Substitutions in an antibody against a UspA domain protein

A tyrosine on a helix is the lone aromatic residue in the site studied here, on a UspA domain-containing protein from Alkalibaculum. The binder is an antibody Fv. All structures and changes in binding come from computer prediction, with nothing measured in a laboratory.

Target sequence: MKNLLIPIDGSEYSQRALEKGMEMAVAFDSNVTLLNVKNSFIPQLTVIEIKHIAEVINNNSEEILSNAKKYLSTKVENVETLSMEGDVASVIINYINSNDFDLVIMGSQGLNSGKIKGLFLGSTTNKVIHNIEKPILVIR

Starting design: VH: EVQLLESGGGLVQPGGSLRLSCAASGFIIIFNMMSWVRQAPGKGLEWVSAISSGGGKTYYADSVKGRFTISRDNSKNTLYLQMNSLRAEDTAVYYCAKESNFFRAIAFWGQGTLVTVSS VL: DIQMTQSPSSLSASVGDRVTITCRASQSIRAHLNWYQQKPGKAPKLLIYAASILQSGVPSRFSGSGSGTDFTLTISSLQPEDFATYYCQQSRSNPWTFGQGTKVEIK

The two are predicted to dock like this:
């Protein structure tokens, strides 16, 4: 368990994944890659906010990654951050399949967990599980 | 830069209603959990309500549950607190709060709006 | 509900003093503790999150420690601008409760 990937979106579920990921990384002296995928959906905003929307989206991704890295760096020596853009599940799946990770650690749900029942995973996590061959730890 | 501007406070009789608004700028409110925190005059801080990023979950302190409703309008980037059946003990400054992505830390607070409930 | 108890309720100190404020949770909150500073008439300001992580722009004389139920905020060398009320807040479980506050006054 040397190379860990933790996709994060700033939700409470990704925080639980981050906390478990720290436990795993300390236990195995792992390198951690934190991945945030900027959603390609453009939320409806006022005219003033629209002319800065790309900057706001970029700043949000940087905030998520910076805070997560600060947390992990209290106990984990090697932490890298990566910000990507696109369809969230597709970007995560492609990144996992193109790189040599030993374990993926994900929350069971994400930011848009509206009407979530205990029997269902969020759509992103469900798609990732079905489309990767790497070990994955899903944190409820 | 992040700014939170509360409005809608004022004087109201017991049993009355008020709607607080918080206009947000410098970030998109669907990316963060948003909260209301209040402080009675001369007293400490009390968490009141929160709404999750995406808006799928709402949370209330027992003291306000059933009387207060948190909501937001994503197209206006604005958070609301509908306060019904107001009581004297609801008298406080109400702060709008942007929570950080992790640990519920409140790095950004509004200036607060005063709600006074008295006969 | 998780109760948060701060100690002391108030203290008097001189510029340059080392000040320690404690916060106790009624049950384990792991490292899910935040510290805030509030001056009269102002909104609170975040100092420390996740028990020990210093918020950007906060002077290094502030530090936090603890895990589980017992936490401390330390000001290593008190400055004139540090006279304020300090609050801890647990963020482990709903409702996300604050301590009652600790007022730090000039001696």
């Amino acid at each position: 368990m040397k190379n860990l990937l933790i996709p994060i979106d700033g939700s409470e579920y990704s925080q639980r994944a981050l906390e478990k990921g720290m436990e795993m990384a300390v236990a195995f002296d792992s390198n951690v890659t934190l991945l945030n995928v900027k959603n390609s959906f453009i939320p409806q905003l006022t005219v003033i906010e629209i002319k800065h929307i790309a900057e706001v989206i970029n700043n949000n991704s940087e905030e998520i990654l910076s805070n997560a890295k600060k947390y992990l760096s209290t106990k984990v020596e090697n932490v890298e951050t990566l910000s990507m853009e696109g369809d969230v599940a597709s970007v995560i799946i492609n990144y996992i399949n193109s790189n040599d990770f030993d374990l993926v650690i994900m929350g069971s749900q994400g930011l848009n967990s509206g009407k979530i029942k205990g029997l269902f995973l969020g759509s992103t996590t469900n798609k990732v599980i079905h489309n990767i061959e790497k070990p994955i730890l899903v944190i409820r | 830069e992040v700014q939170l501007l509360e409005s809608g406070g004022g004087l109201v009789q017991p049993g009355g209603s008020l709607r607080l608004s918080c206009a947000a700028s410098g970030f998109i409110i669907i990316f963060n959990m948003m909260s209301w925190v209040r402080q009675a005059p001369g007293k400490g801080l009390e968490w009141v309500s929160a709404i999750s990023s995406g808006g799928g979950k709402t949370y209330y302190a027992d003291s306000v549950k059933g009387r207060f409703t948190i909501s937001r309008d994503n197209s206006k980037n604005t958070l609301y607190l509908q306060m019904n059946s107001l009581r004297a003990e609801d008298t406080a400054v109400y702060y709008c709060a942007k929570e950080s992505n992790f640990f519920r830390a409140i790095a950004f607070w509004g200036q607060g709006t005063l709600v006074t409930v008295s006969s | 509900d998780i109760q948060m108890t701060q100690s002391p309720s108030s203290l008097s100190a001189s510029v340059g003093d080392r000040v320690t404020i404690t916060c106790r949770a009624s049950q384990s909150i792991r490292a899910h503790l935040n510290w805030y500073q509030q001056k009269p008439g102002k909104a609170p300001k975040l100092l420390i999150y996740a028990a020990s992580i210093l918020q950007s722009g906060v002077p290094s004389r502030f530090s936090g420690s603890g895990s589980g139920t017992d936490f401390t905020l330390t000001i290593s060398s008190l400055q004139p601008e540090d006279f304020a009320t300090y609050y801890c807040q647990q963020s482990r479980s709903n409702p996300w409760t604050f301590g009652q506050g600790t007022k730090v006054e000039i001696k």

Binder residues are marked HC (heavy chain) or LC (light chain) and numbered sequentially along each chain, without an antibody numbering scheme. Unmarked residues belong to the target. At the start, CDR-H3 lies against the target helices bearing Q15 and N67, while CDR-L2 meets the tyrosine, Y71. Each step makes a substitution in the parent sequence, the best design so far, and is compared with it.

1. Compared with the parent sequence, does the HC F102K version have improved binding? No, predicted binding declines sharply. In CDR-H3, HC F102 nestles among G10, Q15, L18, I64, N67 and A68. With lysine, the complex cannot be modelled reliably, so the new contacts are unknown. A flexible, charged side chain is probably a poor replacement for a ring in this partly hydrophobic pocket. Phenylalanine stays.

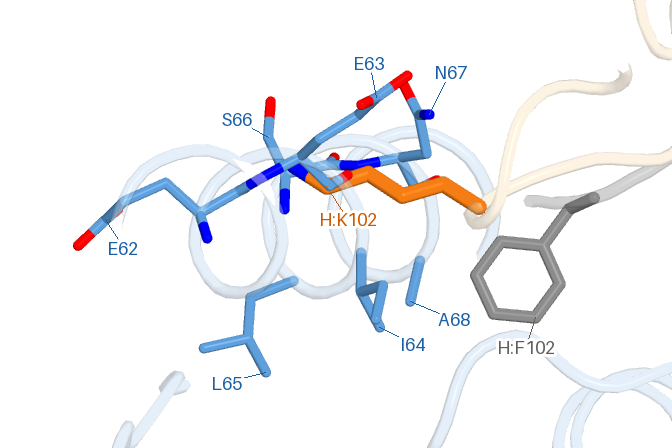
HC F102K laid onto the earlier design's pose, with the old side chain gray, the new one orange and target residues E62 through A68 blue. The close-ups each come from a single predicted structure, whose polar contacts are dashed; a bond that most other predictions lack is treated as absent in the text.

2. Is there any binding benefit from HC K98T? None, it is predicted to be a serious liability. HC K98, at the base of CDR-H3, forms a salt bridge with E63. Threonine makes no consistent contact with the target, and LC I53 also loses its packing against T74. The short, neutral side chain presumably lacks both the reach and the charge to pair with E63, and lysine is retained.

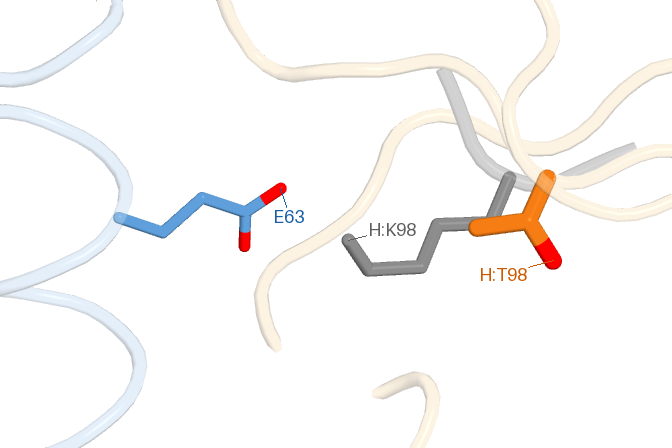
HC K98T, shown with target residue E63.

3. Is binding preserved, improved, or reduced following HC N101D? Greatly reduced, in the prediction. HC N101 in CDR-H3 rests against G10, E63 and I64. Aspartate keeps I64 and hydrogen bonds to N67, but brings a negative charge close to E63. Elsewhere, HC R104 gains a salt bridge with E12 and LC I53 slips off K70. Charge repulsion likely outweighs the new bonds, and the substitution is dropped.

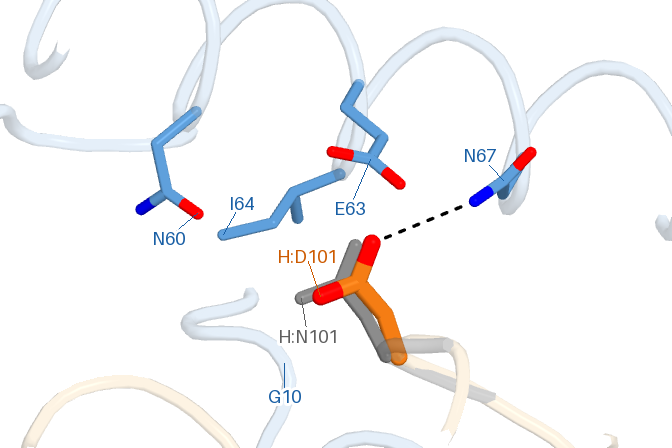
HC N101D among target residues G10, N60, E63, I64 and N67.

4. Does LC I53F make this antibody a better binder? No, it is expected to be a far worse one. LC I53 in CDR-L2 lies across K70, Y71 and T74. The phenylalanine variant yields no trustworthy arrangement of the complex, so contacts cannot settle the cause. One possibility is that a rigid ring is too bulky this close to the helix. The parent sequence stands.

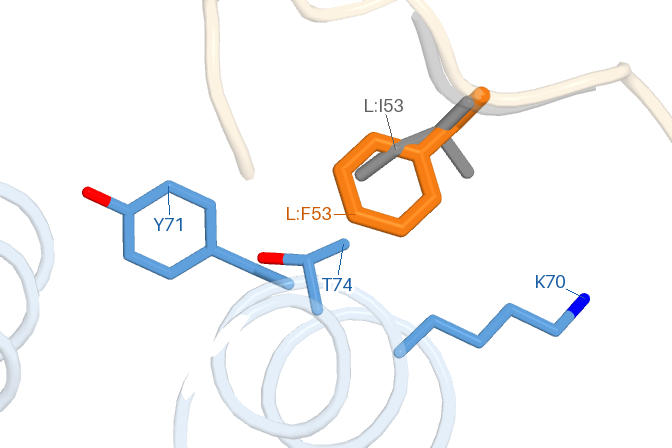
LC I53F beside target residues K70, Y71 and T74.

5. Is the LC S56N variant worth pursuing? Not for binding, which is computed to be about the same. LC S56 in CDR-L2 only grazes K70, whereas asparagine hydrogen bonds to it. A bond to a flexible lysine at the edge of an interface may do little more than replace bonds to water. Serine remains.

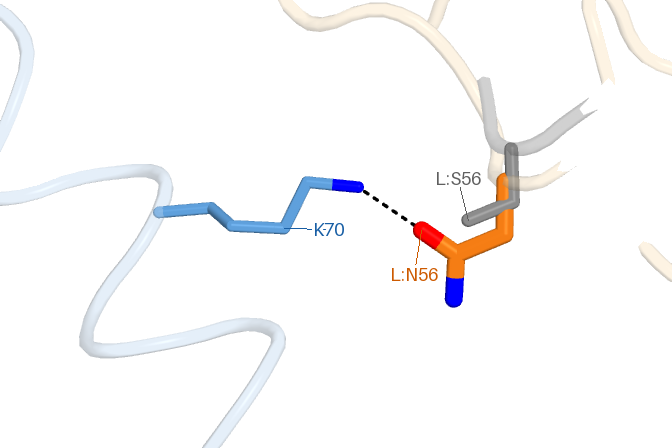
LC S56N, shown with target residue K70.

6. Does the HC N101E version bind better than the parent sequence? No, modelled binding falls steeply. Where asparagine touches G10, E63 and I64, glutamate keeps only G10. Together with the aspartate result, this suggests that negative charge is unwelcome near E63, and the lost packing may add to the cost. Glutamate is not carried forward.

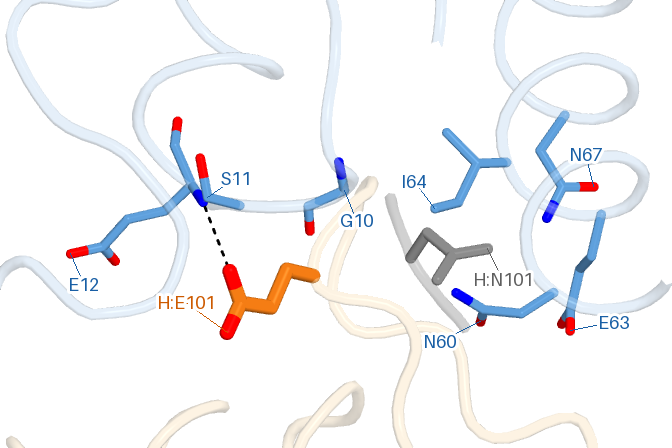
HC N101E with nearby target residues, including G10, E12, E63 and I64.

7. Does any binding benefit come from LC I53T? Yes, a predicted benefit, and this variant becomes the parent sequence. Threonine keeps isoleucine's contacts with K70 and T74 but gives up Y71. The gains appear in CDR-H3: HC N101 hydrogen bonds to N67, HC F103 meets E19, and HC R104 forms a salt bridge with E12. A smaller, more polar residue may let the whole Fv settle more favorably, which would also fit the setback with phenylalanine.

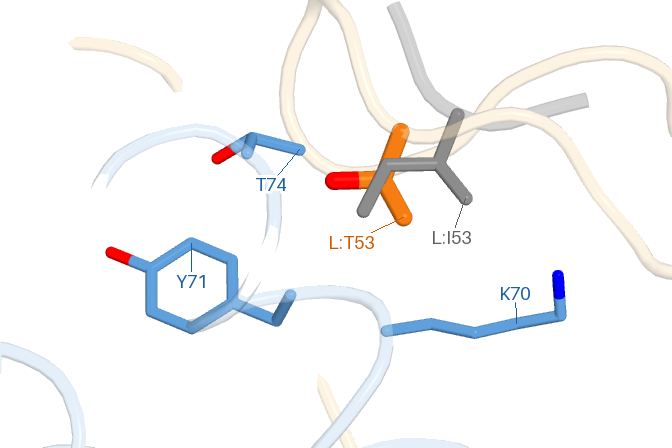
LC I53T beside target residues K70, Y71 and T74.

8. Does LC S56D leave binding preserved, improved, or reduced? Preserved, according to the prediction. Aspartate turns serine's faint contact with K70 into a salt bridge, while the bridge between HC R104 and E12 disappears. These changes may cancel, or neither bridge may contribute much. The parent sequence is unchanged.

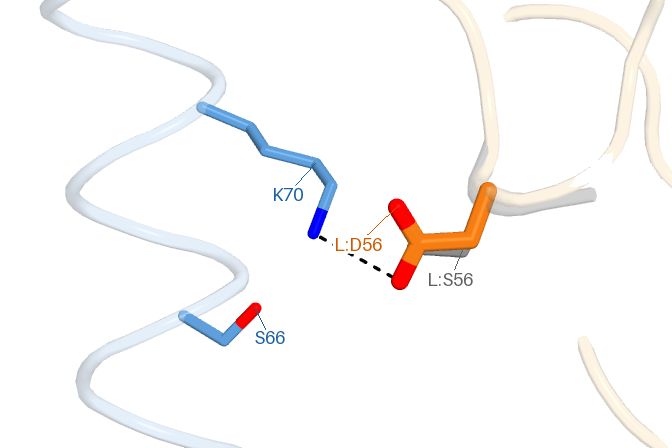
LC S56D near target residues S66 and K70.

9. Does HC F102L make a better binder? No, a worse one is predicted. Leucine still reaches Q15, L18, N67 and A68, but misses the ring's contacts with G10 and I64. The salt bridge from HC R104 to E12 is also lost. Hydrophobic character alone seems insufficient, as the pocket appears to need the breadth of phenylalanine, which is kept.

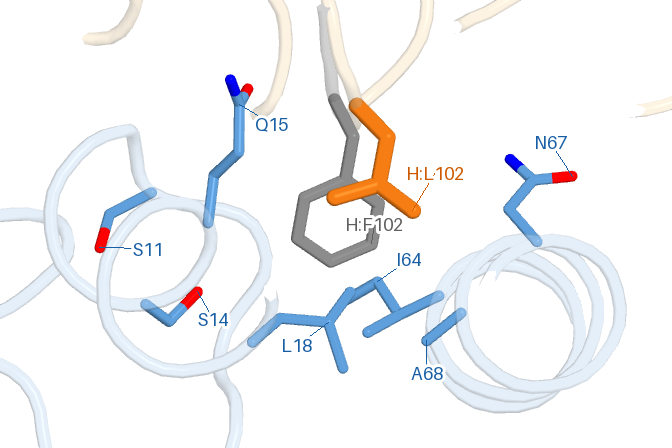
HC F102L among target residues including Q15, L18, I64, N67 and A68.

10. Is the HC F31N variant worth pursuing for binding? No, it is computed to bind much worse. HC F31 in CDR-H1 leans on I57 and N60. Asparagine merely brushes L111, and the hydrogen bond from HC N101 to N67 is lost too. A small amide probably cannot cover the surface that the ring covers, so phenylalanine stays.

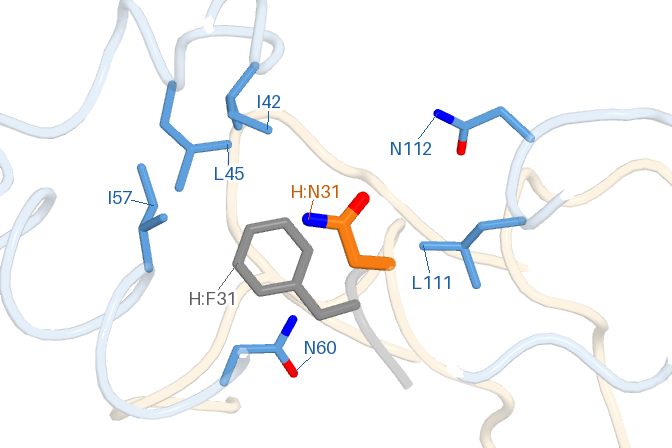
HC F31N with target residues including L45, I57, N60 and L111.

11. Relative to the parent sequence, has binding improved with HC N101Y? No, predicted binding has declined. Tyrosine keeps G10 and I64, adds packing against E63, hydrogen bonds to N60 and uses its backbone to bond with N67. Its neighbors shift as well. HC F31 gains L111, HC F102 trades packing on G10 for a backbone bond to Q15, and HC F103 gains N67 but loses both its backbone bond and its packing with Q15. The large ring may win its contacts at the expense of the loop's overall fit. It is not adopted.

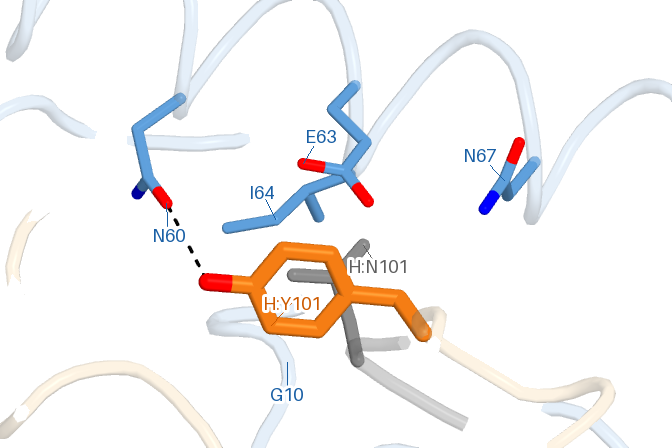
HC N101Y among target residues G10, N60, E63, I64 and N67.

12. Is any binding benefit gained from LC A50L? None, it is a major liability in the model. The methyl group of LC A50 in CDR-L2 sits against Y71. With leucine, the antibody cannot be placed on the target with confidence. Crowding against the tyrosine is a plausible cause, though there are no reliable contacts to confirm it. Alanine is retained.

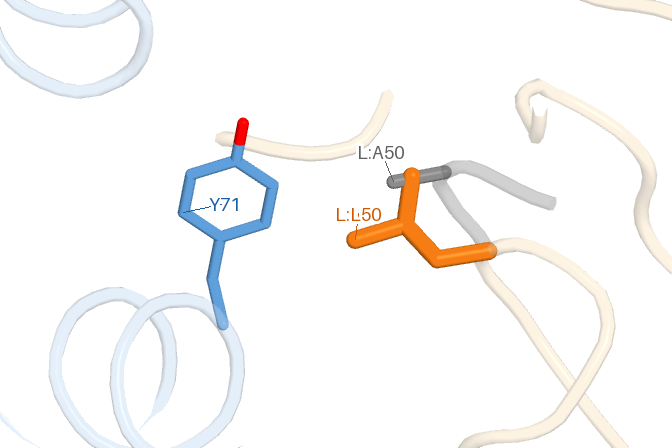
LC A50L, shown with target residue Y71.

13. Following HC N101P, is binding preserved, improved, or reduced? Predicted binding is improved, and proline joins LC T53 in the parent sequence. Asparagine's contact with G10 and hydrogen bond to N67 go, and proline packs against E63, I64 and N67. Next door, HC F102 now also reaches I8 and S14 and makes a backbone hydrogen bond to N67. Proline is compact and uncharged, and it restricts the backbone, so it may hold CDR-H3 in a shape that seats the neighboring ring more deeply.

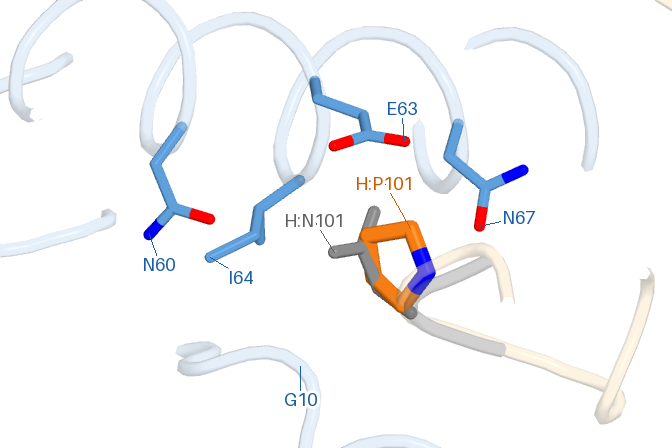
HC N101P among target residues G10, N60, E63, I64 and N67.

14. Does HC S53Y make this design a better binder? No, it is expected to be much the same. HC S53 in CDR-H2 scarcely reaches L111. Tyrosine lies against S11 and L111 and hydrogen bonds to the backbone of E12, but N67 loses its packing with HC P101 and its bond to the HC F102 backbone. Gains at the rim may be offset by losses at the center. Serine stays.

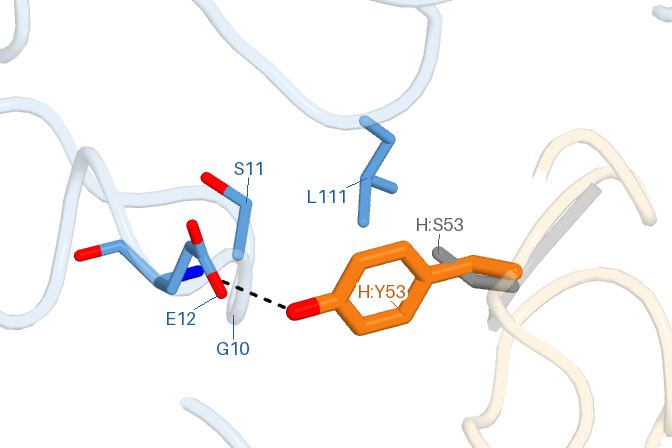
HC S53Y near target residues G10, S11, E12 and L111.

15. For binding, is the HC F103Y variant worth pursuing? No, its modelled binding is far weaker. HC F103 in CDR-H3 touches Q15, E19 and Y71, and its backbone hydrogen bonds to Q15. Tyrosine retains only Y71. Although HC Y59 gains a hydrogen bond to E12, HC P101 packing and the HC F102 backbone bond at N67 are lost, as is LC H32 packing against E19. The added hydroxyl may not fit without displacing the loop, and phenylalanine is kept.

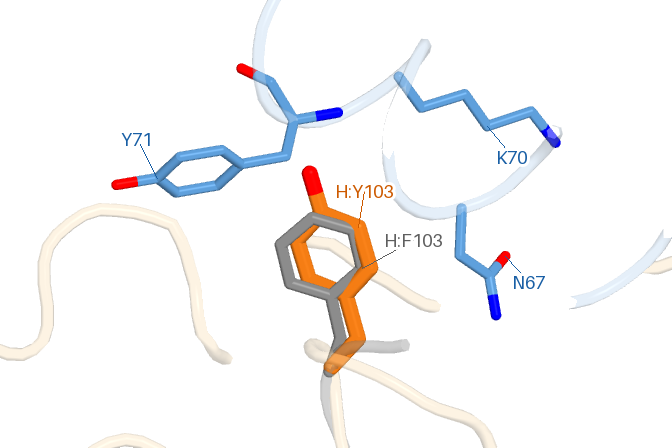
HC F103Y with the old binder laid onto the new pose, beside target residues N67, K70 and Y71.

16. Does the LC S56Y version improve on the binding of the parent sequence? No, the two are predicted to be on a par. Serine skims S66 and K70, and tyrosine packs against both. Since a hydrogen bond, a salt bridge and now ring packing all make little difference, this position seems peripheral. The substitution is left out.

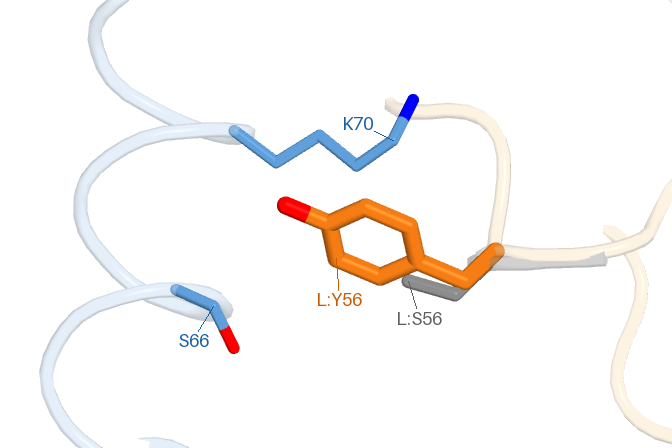
LC S56Y near target residues S66 and K70.

17. Does HC F108V bring any binding benefit? Neither benefit nor harm is predicted. HC F108, at the end of CDR-H3, has only a glancing contact with E63, and valine has no persistent contact with the target. There is apparently little to lose here, and the parent sequence stands.

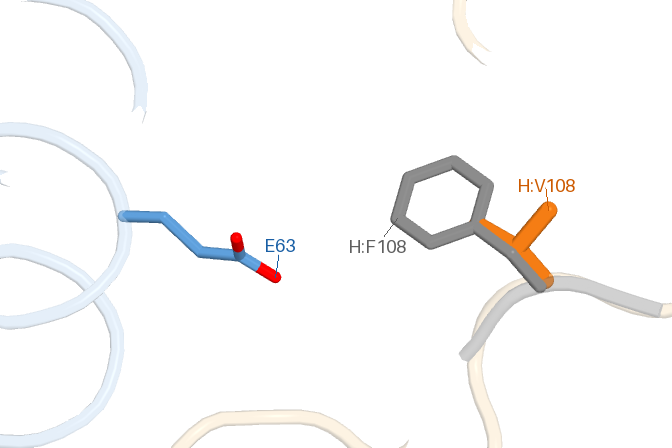
HC F108V, shown with target residue E63.

The best design overall is HC N101P + LC I53T. It is predicted to bind better than the starting design, and its interface is modelled with confidence.

Final design: VH: EVQLLESGGGLVQPGGSLRLSCAASGFIIIFNMMSWVRQAPGKGLEWVSAISSGGGKTYYADSVKGRFTISRDNSKNTLYLQMNSLRAEDTAVYYCAKESPFFRAIAFWGQGTLVTVSS VL: DIQMTQSPSSLSASVGDRVTITCRASQSIRAHLNWYQQKPGKAPKLLIYAASTLQSGVPSRFSGSGSGTDFTLTISSLQPEDFATYYCQQSRSNPWTFGQGTKVEIK

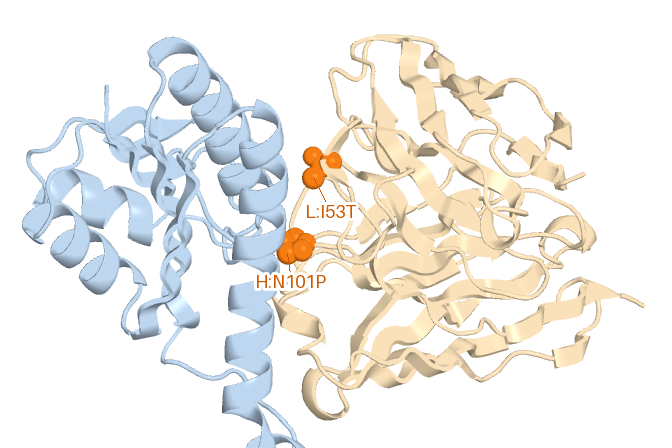
The whole final complex, with the target pale blue, the binder pale orange and the side chains that differ from the start as orange spheres.

The predictions favor an interface centered on CDR-H3. HC F102 fills the pocket lined by L18, I64 and A68, while HC F103 spans Q15, E19 and Y71, and phenylalanine is the best residue tried at both positions. HC K98 supplies a long, positive side chain for E63, and HC 101 does best with compact, uncharged proline. In CDR-H1, the ring of HC F31 is preferred over a small amide. HC I28 covers L45, I53 and V56, although its importance is untested.

On the light chain, the predictions favor small side chains facing Y71: alanine at LC 50 and threonine at LC 53, which touches Y71 again in the final complex. LC H32 and LC Y49 hydrogen bond to E19 and N67 respectively, and are also untested. The substitutions tried at LC 56, HC 53 and HC 108 leave predicted binding about the same, even when they add contacts.

To preserve predicted binding, avoid an acidic residue or a large ring at HC 101, extra bulk at LC 50 or LC 53, and loss of the charge at HC K98. Avoid replacing the phenylalanines at HC 31, HC 102 and HC 103 too, where even a conservative substitution can be costly.